# A nanobody against a Paracoccus phage head closure protein

The target was a phage head closure protein from Paracoccus: MIRSGDLSKLVVFLAPFKETDANGKRIQRYEQRFSDWAHVRPLRGGEAVMQSRLASKGPAIVTIIFSAEGFQITSEWRVDIDGRVYDLKEDPREAQGGAVLEMLVERVG

The starting binder was a nanobody (VHH): EVQLVESGGGLVQAGGSLRLSCVASGINLKDLSIAWYRQPPGNERDWVATIFRDATSYADSVKGRFTVSRDNAKNTLYLQMNSLEPEDTATYYCWDSLNEIWGQGTLVTVSS

The two are predicted to dock like this:
């Protein structure tokens, strides 16, 4: 069970929206919607993942307490952890009997 | 045009203090997540601190010595650095992850 002391990383959640750029092209942008304290557990990468530097984006599990704000997160959202931006790899899932939301993230770029 | 401009760097003796400023134009810092990074000579940029609204977070190496703050009226982010050590020598940058904008950096040199 995640304890409050385990929620030690500040995570800023970035919600997507569409806008039209100066050339009339529809593009996806992001806005900082909310922040929460989270547990961030880096996944142990295999040697192949570590040796693939362009794909070595440090996958991690981000866990927050379940909330209405957190429930709106989808796989199209991004997160900022310690100034670094990560993509969600899938929609968050409920865990620990619905007490938390867990999401798999991987660094962008 | 969106710009971040750092200032306040310089040469300081170990144990001393400096306050860095990051002035933003073209964006409003009030509701943005903005971070301080530093790049020691010959090394990669390291995260130092983040501020978003009322929340702040710090790298372990600077906790208790550095404080980030924001003055919304001046659209300026500050980094107060106390008890400086030679390993704090680096170029310090502010970073806007949403707009992917780096400042030009300000050099801090801490002499022993």
């Amino acid at each position: 069970m995640i304890r409050s002391g385990d929620l030690s990383k500040l995570v800023v959640f970035l919600a997507p929206f569409k806008e039209t750029d100066a050339n009339g092209k529809r593009i996806q942008r992001y806005e900082q919607r909310f922040s929460d304290w989270a547990h961030v557990r880096p996944l142990r990468g295999g040697e192949a993942v570590m040796q693939s530097r362009l794909a070595s984006k440090g996958p991690a599990i981000v866990t927050i307490i379940f909330s209405a704000e957190g429930f709106q997160i989808t796989s199209e959202w991004r997160v900022d952890i310690d100034g670094r931006v990560y993509d969600l790899k899938e929609d968050p899932r409920e865990a620990q009997g619905g007490a938390v939301l867990e999401m798999l993230v991987e660094r962008v770029g | 045009e969106v710009q971040l401009v750092e200032s306040g760097g310089g040469l300081v003796q170990a144990g001393g203090s400096l306050r860095l400023s990051c002035v933003a134009s073209g964006i409003n810092l009030k509701d943005l997540s903005i971070a301080w990074y530093r790049q020691p000579p010959g090394n990669e940029r390291d995260w130092v601190a983040t501020i978003f609204r009322d929340a702040t977070s710090y790298a372990d190496s600077v906790k208790g010595r550095f404080t980030v703050s924001r003055d919304n009226a001046k659209n300026t982010l500050y980094l107060q650095m106390n008890s400086l050590e030679p390993e704090d020598t680096a170029t310090y940058y502010c970073w806007d992850s949403l707009n992917e904008i780096w400042g030009q950096g300000t050099l801090v040199t801490v002499s022993s």

The site consisted of several target β-strands and a short loop at Asp82 and Gly83. The binder's CDR2 covered a largely hydrophobic patch formed by target Leu10, Val12 and Phe34, while CDR3 reached target Tyr30, Gln32 and Asp80. Binder Tyr37 and Trp95 made hydrogen bonds to the backbone of the target loop. Numbering is sequential along each chain and follows no antibody scheme.

Structures and changes in binding were all computed, not measured in the laboratory. A script chose the mutations, and each variant was built from and compared with the best design so far, called the template.

## The surface around target Val12 and Asp80

The first variant, p.Asp31Leu/p.Ser97Tyr, replaced binder Asp31, which grazed target Gln32, and Ser97, which hydrogen-bonded to target Asp80. Set against the template, it was predicted to be a far weaker binder. No reliable bound structure emerged. Tyrosine probably could not reproduce the short reach of the serine hydroxyl, although the two mutations were not tested separately.

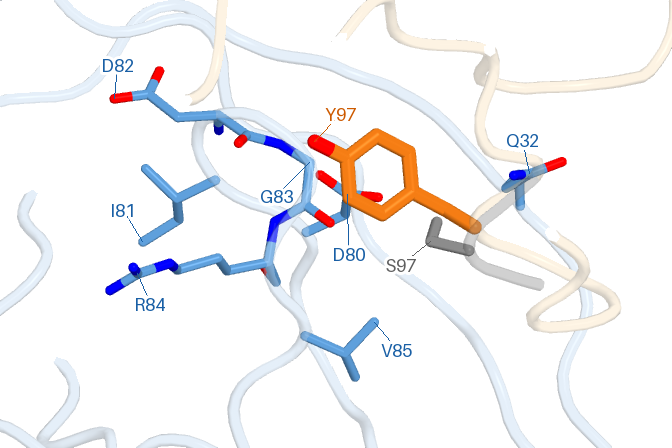
The p.Ser97Tyr mutation is laid onto the template's pose near target Asp80, Gly83 and Val85, with the old side chain gray, the new one orange and target residues blue. Dashes in these pictures mark polar contacts in a single prediction; the description keeps to bonds found in a majority of the models.

In CDR2, p.Phe52Val removed a ring that rested against target Val12, Gln32, Phe34 and Ser35. With this mutation, the complex was expected to be much less stable. The binder's position became uncertain, plausibly because valine, though hydrophobic, was too short to span the same surface.

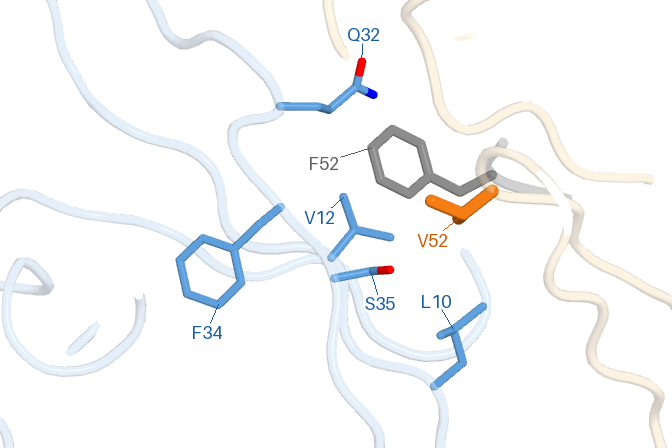
The p.Phe52Val mutation is superimposed on the template's pose beside target Val12, Gln32, Phe34 and Ser35.

The pair p.Ser33Arg/p.Ser97Asn enlarged two binder serines, the first lying against target Val12 and the second bonded to target Asp80. The binder's modelled hold loosened sharply, and no new contacts could be trusted. Arginine might in principle have paired with the nearby aspartate, but crowding at either position may have outweighed any attraction.

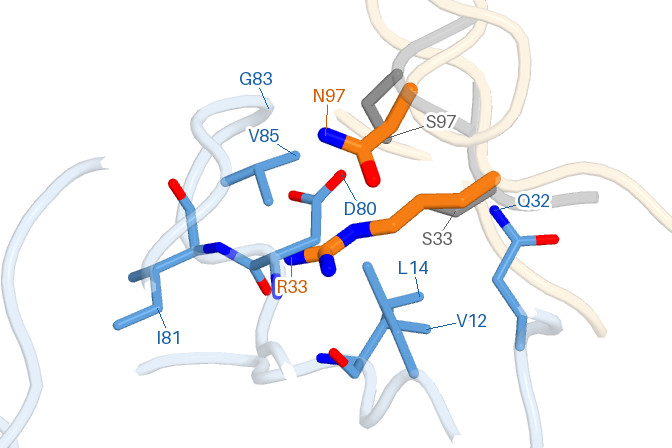
The p.Ser33Arg/p.Ser97Asn mutations are laid onto the template's pose near target Val12, Gln32 and Asp80.

Variant p.Leu32Asn/p.Ile34Met altered binder Leu32, which only brushed target Gln32, and Ile34, which had no lasting contact with the target. The result was a large loss in predicted affinity, with no dependable pose. Direct contacts did not explain it, though a change in the internal packing of CDR1 was one possibility.

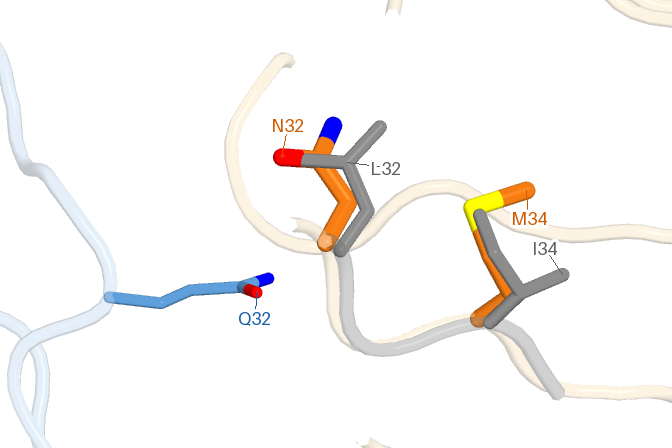
The p.Leu32Asn/p.Ile34Met mutations are shown with target Gln32.

## Target Leu10 and the neighbouring strands

The mutation p.Ala55Lys put a long, charged side chain where a binder methyl group had met target Leu10. This variant was a weaker predicted binder than the template. Lys55 kept the Leu10 contact and hydrogen-bonded to target Ser35, while binder Ser57 gained contact with target Trp37. These additions may not have repaid the cost of restraining and partly desolvating a lysine.

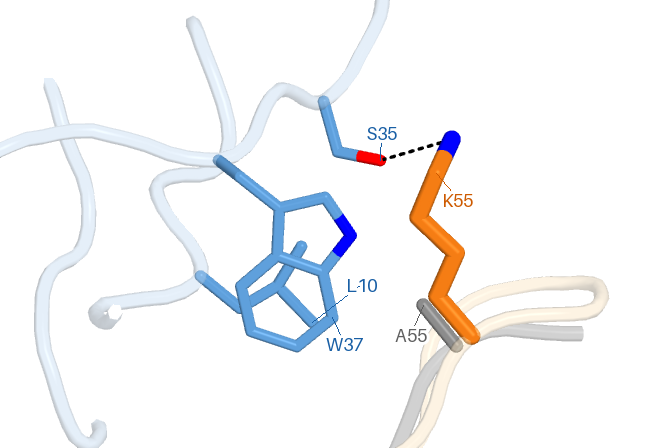
The p.Ala55Lys mutation appears beside target Leu10, Ser35 and Trp37.

In p.Leu32His/p.Ala55Val, the same alanine next to target Leu10 changed together with the leucine that skimmed target Gln32. Once the binder acquired both mutations, the computed complex was far less stable and its geometry unsettled. A branched valine may have fitted poorly against Leu10, but the histidine could also have been responsible.

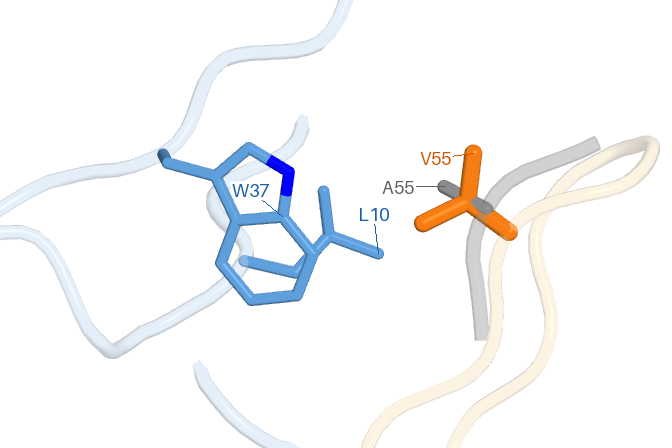
The p.Ala55Val mutation is shown with target Leu10 and Trp37.

With p.Ser33Glu, which changed only the binder serine resting on target Val12, the predicted hold loosened greatly. The binder could not be placed with confidence. Glutamate probably needed more room than was available, and it would have brought a negative charge near target Asp80.

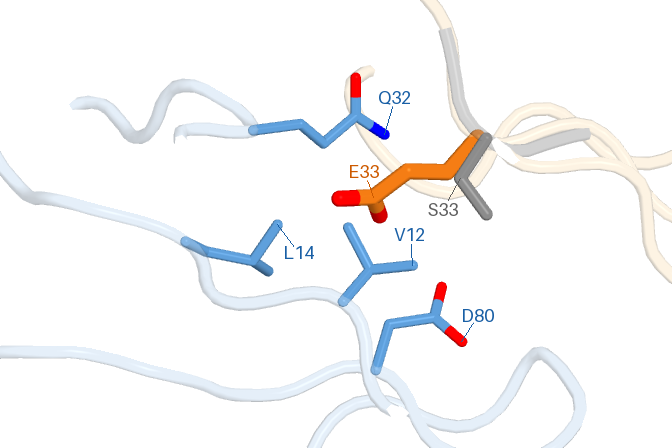
The p.Ser33Glu mutation is overlaid on the template's pose among target Val12, Leu14, Gln32 and Asp80.

Variant p.Phe52Tyr/p.Leu98Tyr added a hydroxyl to the binder ring covering target Val12, Gln32, Phe34 and Ser35, and replaced the leucine that met target Tyr30 and Gln32. It showed a steep loss in computed affinity and gave no credible bound arrangement. Either a partly buried hydroxyl at position 52 or extra bulk at position 98 could have accounted for this.

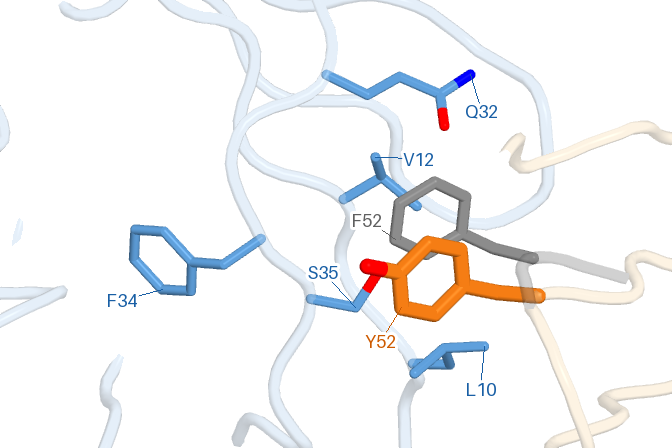
The p.Phe52Tyr mutation appears with target Val12, Gln32, Phe34 and Ser35.

The p.Ser33Thr/p.Phe52Val variant changed two binder residues that shared target Val12 as a partner. Relative to the template, it was modelled as a much weaker binder, with uncertain contacts. Valine alone had already caused a large predicted loss, so the result showed only that threonine did not rescue it.

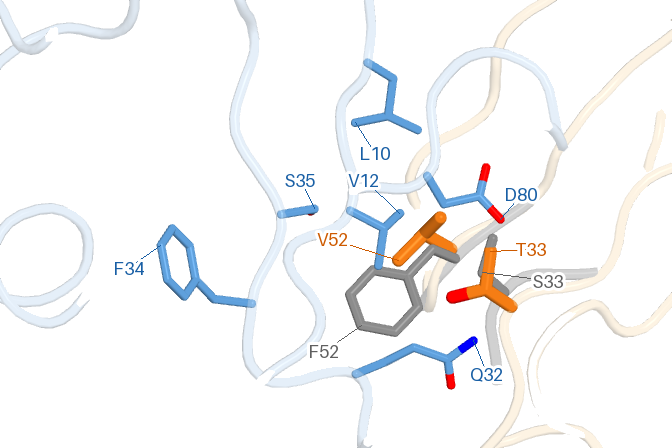
The p.Ser33Thr/p.Phe52Val mutations are laid onto the template's pose near target Val12, Gln32, Phe34 and Asp80.

The mutation p.Ser57Tyr introduced an aromatic ring where a binder serine had touched target Leu10. The resulting complex was expected to be far less stable, and the starting design remained the template. No trustworthy pose was obtained, but the ring may have been too bulky for the space beside target Leu10 and Trp37.

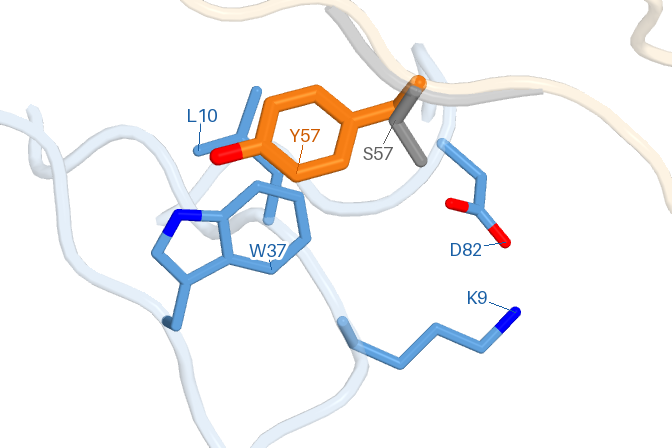
The p.Ser57Tyr mutation is superimposed on the template's pose beside target Lys9, Leu10, Trp37 and Asp82.

## CDR1 and CDR2 between target Gln32 and Trp37

The pair p.Asp31Asn/p.Thr56Met changed two peripheral binder residues, which made glancing contact with target Gln32 and Trp37, respectively. The predicted hold tightened, and this variant became the template. Asn31 and Met56 touched the same partners just as lightly, so their contacts did not explain the gain. Removal of a negative charge or a shift in loop preferences may have helped, but neither mutation could be credited alone.

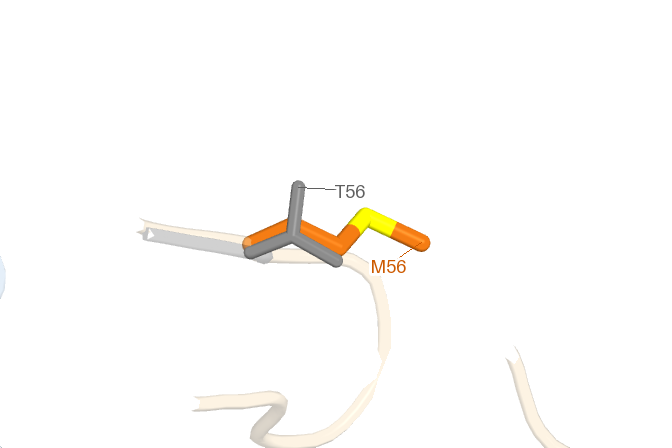
The p.Thr56Met mutation is shown with no target residue close enough to be drawn.

On this template, p.Ser33Asn placed an amide at the binder position next to target Val12. The variant suffered a large loss in predicted affinity, and its placement was unreliable. Because asparagine is neutral, charge alone could not account for the results at position 33, and a need for a small side chain seemed more likely.

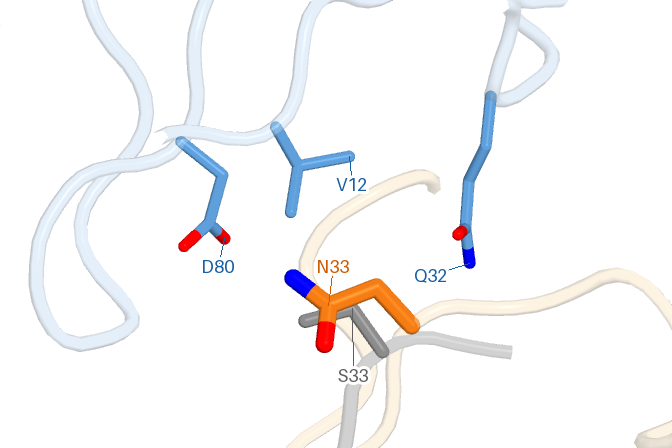
The p.Ser33Asn mutation appears among target Val12, Gln32 and Asp80.

The p.Ala55Met variant lengthened the binder side chain facing target Leu10 while keeping it nonpolar. Compared with the template, it was predicted to bind far more weakly, without a well-defined pose. Taken with the lysine and valine variants, this suggested that alanine's small size mattered more than added hydrophobic surface.

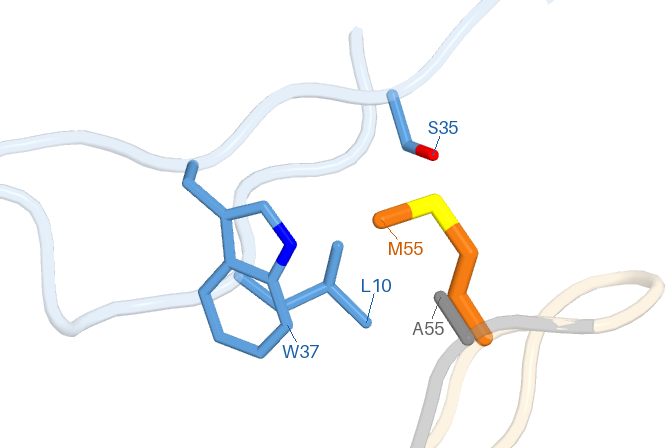
The p.Ala55Met mutation is shown beside target Leu10, Ser35 and Trp37.

The mutation p.Ser57Asp gave a carboxylate to the binder position that now lay against both target Leu10 and Trp37. The complex was computed to be more stable, and the mutation was carried forward. Asp57 kept both contacts, formed a salt bridge with target Lys9 and hydrogen-bonded to the backbone of Leu10. Unlike tyrosine, aspartate was apparently compact enough to fit, and its new bonds seemed to outweigh repulsion from nearby target Asp82.

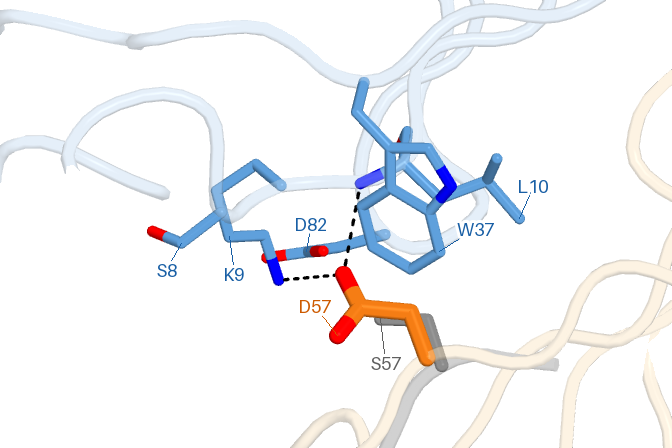
The p.Ser57Asp mutation appears with target Lys9, Leu10, Trp37 and Asp82.

## The target's Asp82–Gly83 loop and Tyr30 flank

In p.Leu32Thr/p.Ala35His, the replaced binder residues had scarcely reached target Gln32 and Gly83, respectively. The modelled hold tightened, and both mutations entered the template. Thr32 remained marginal, whereas His35 settled against target Asp82 and Gly83 and hydrogen-bonded to Asp80 and the Gly83 backbone. Binder Ser33 exchanged its backbone hydrogen bond to target Gln32 for side-chain bonds to Gln32 and Asp80, while binder Leu98 lost its Gln32 contact. The polar network around the histidine was a likely source of the gain, although no variant separated it from the threonine.

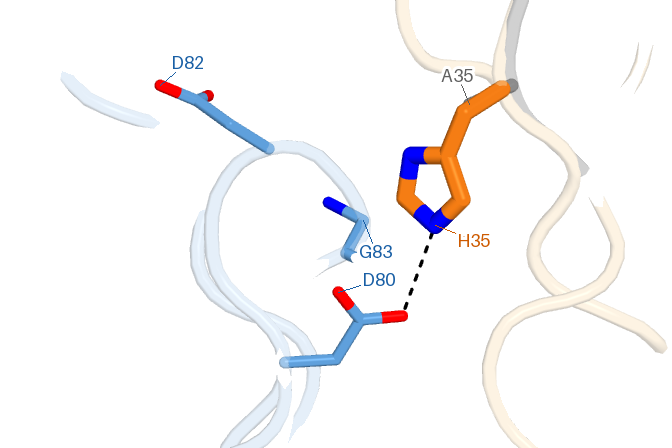
The p.Ala35His mutation is shown with target Asp80, Asp82 and Gly83.

Variant p.Arg53Tyr/p.Leu98Met replaced binder Arg53, which skirted target Gln32, Arg33 and Phe34, and Leu98, which leaned on target Tyr30. It brought a loss in predicted affinity and was not kept. Tyr53 found no steady partner, while Met98 reached target Leu14, Tyr30 and Gln32. Binder Ser33 regained its backbone bond to Gln32 but lost its packing against target Val12 and its side-chain bonds to Gln32 and Asp80. Broader contact at the flank may thus have come at the expense of the central fit, though the loss of the arginine could also have mattered.

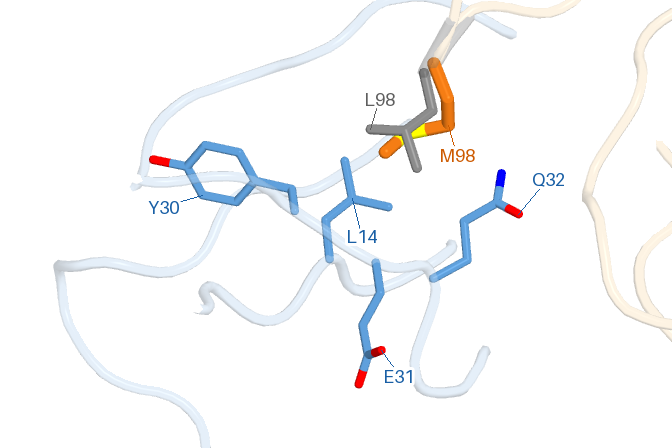
The p.Leu98Met mutation appears beside target Leu14, Tyr30, Glu31 and Gln32.

## The interface as a whole

The best design was p.Asp31Asn/p.Leu32Thr/p.Ala35His/p.Thr56Met/p.Ser57Asp. It was predicted to bind far better than the starting nanobody, and its interface was modelled with confidence.

Its sequence was: EVQLVESGGGLVQAGGSLRLSCVASGINLKNTSIHWYRQPPGNERDWVATIFRDAMDYADSVKGRFTVSRDNAKNTLYLQMNSLEPEDTATYYCWDSLNEIWGQGTLVTVSS

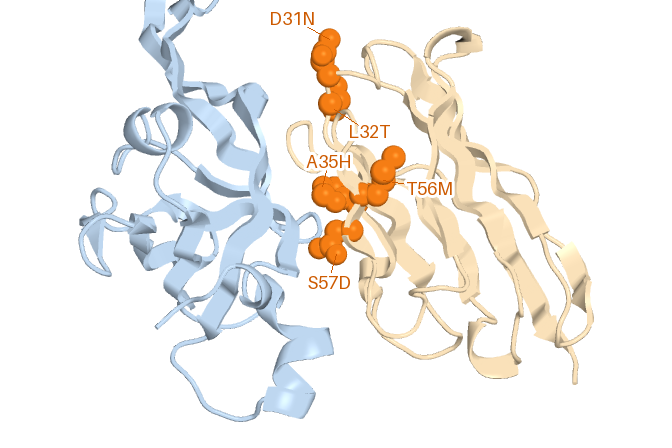
The whole final complex is shown with the target pale blue, the binder pale orange and the side chains that differ from the start as orange spheres.

Over the target's strands, the predictions favored a binder with phenylalanine at position 52, covering target Val12 and Phe34, flanked by a small serine at 33 and alanine at 55. They also favored a short, acidic side chain at binder position 57 to pair with target Lys9. Around target Asp80, the preferred design offered hydrogen bonds from Ser33, His35 and Ser97. Binder Tyr37, Trp47 and Trp95 engaged the adjoining target loop but were never varied, and binder Leu98 covered target Tyr30. The binder's Asn31, Thr32 and Met56 each arrived in a favorable pair of mutations, with no clear role in contact.

The predictions argued against enlarging binder positions 33 or 55, shortening Phe52, or placing a bulky ring at 57. Replacements of Ser97 and Leu98, and tyrosine at 52, were also disfavored, though only tested alongside other mutations. Overall, they favored keeping the close fit over the hydrophobic patch while supplying polar partners for target Lys9, Asp80 and the exposed backbone nearby.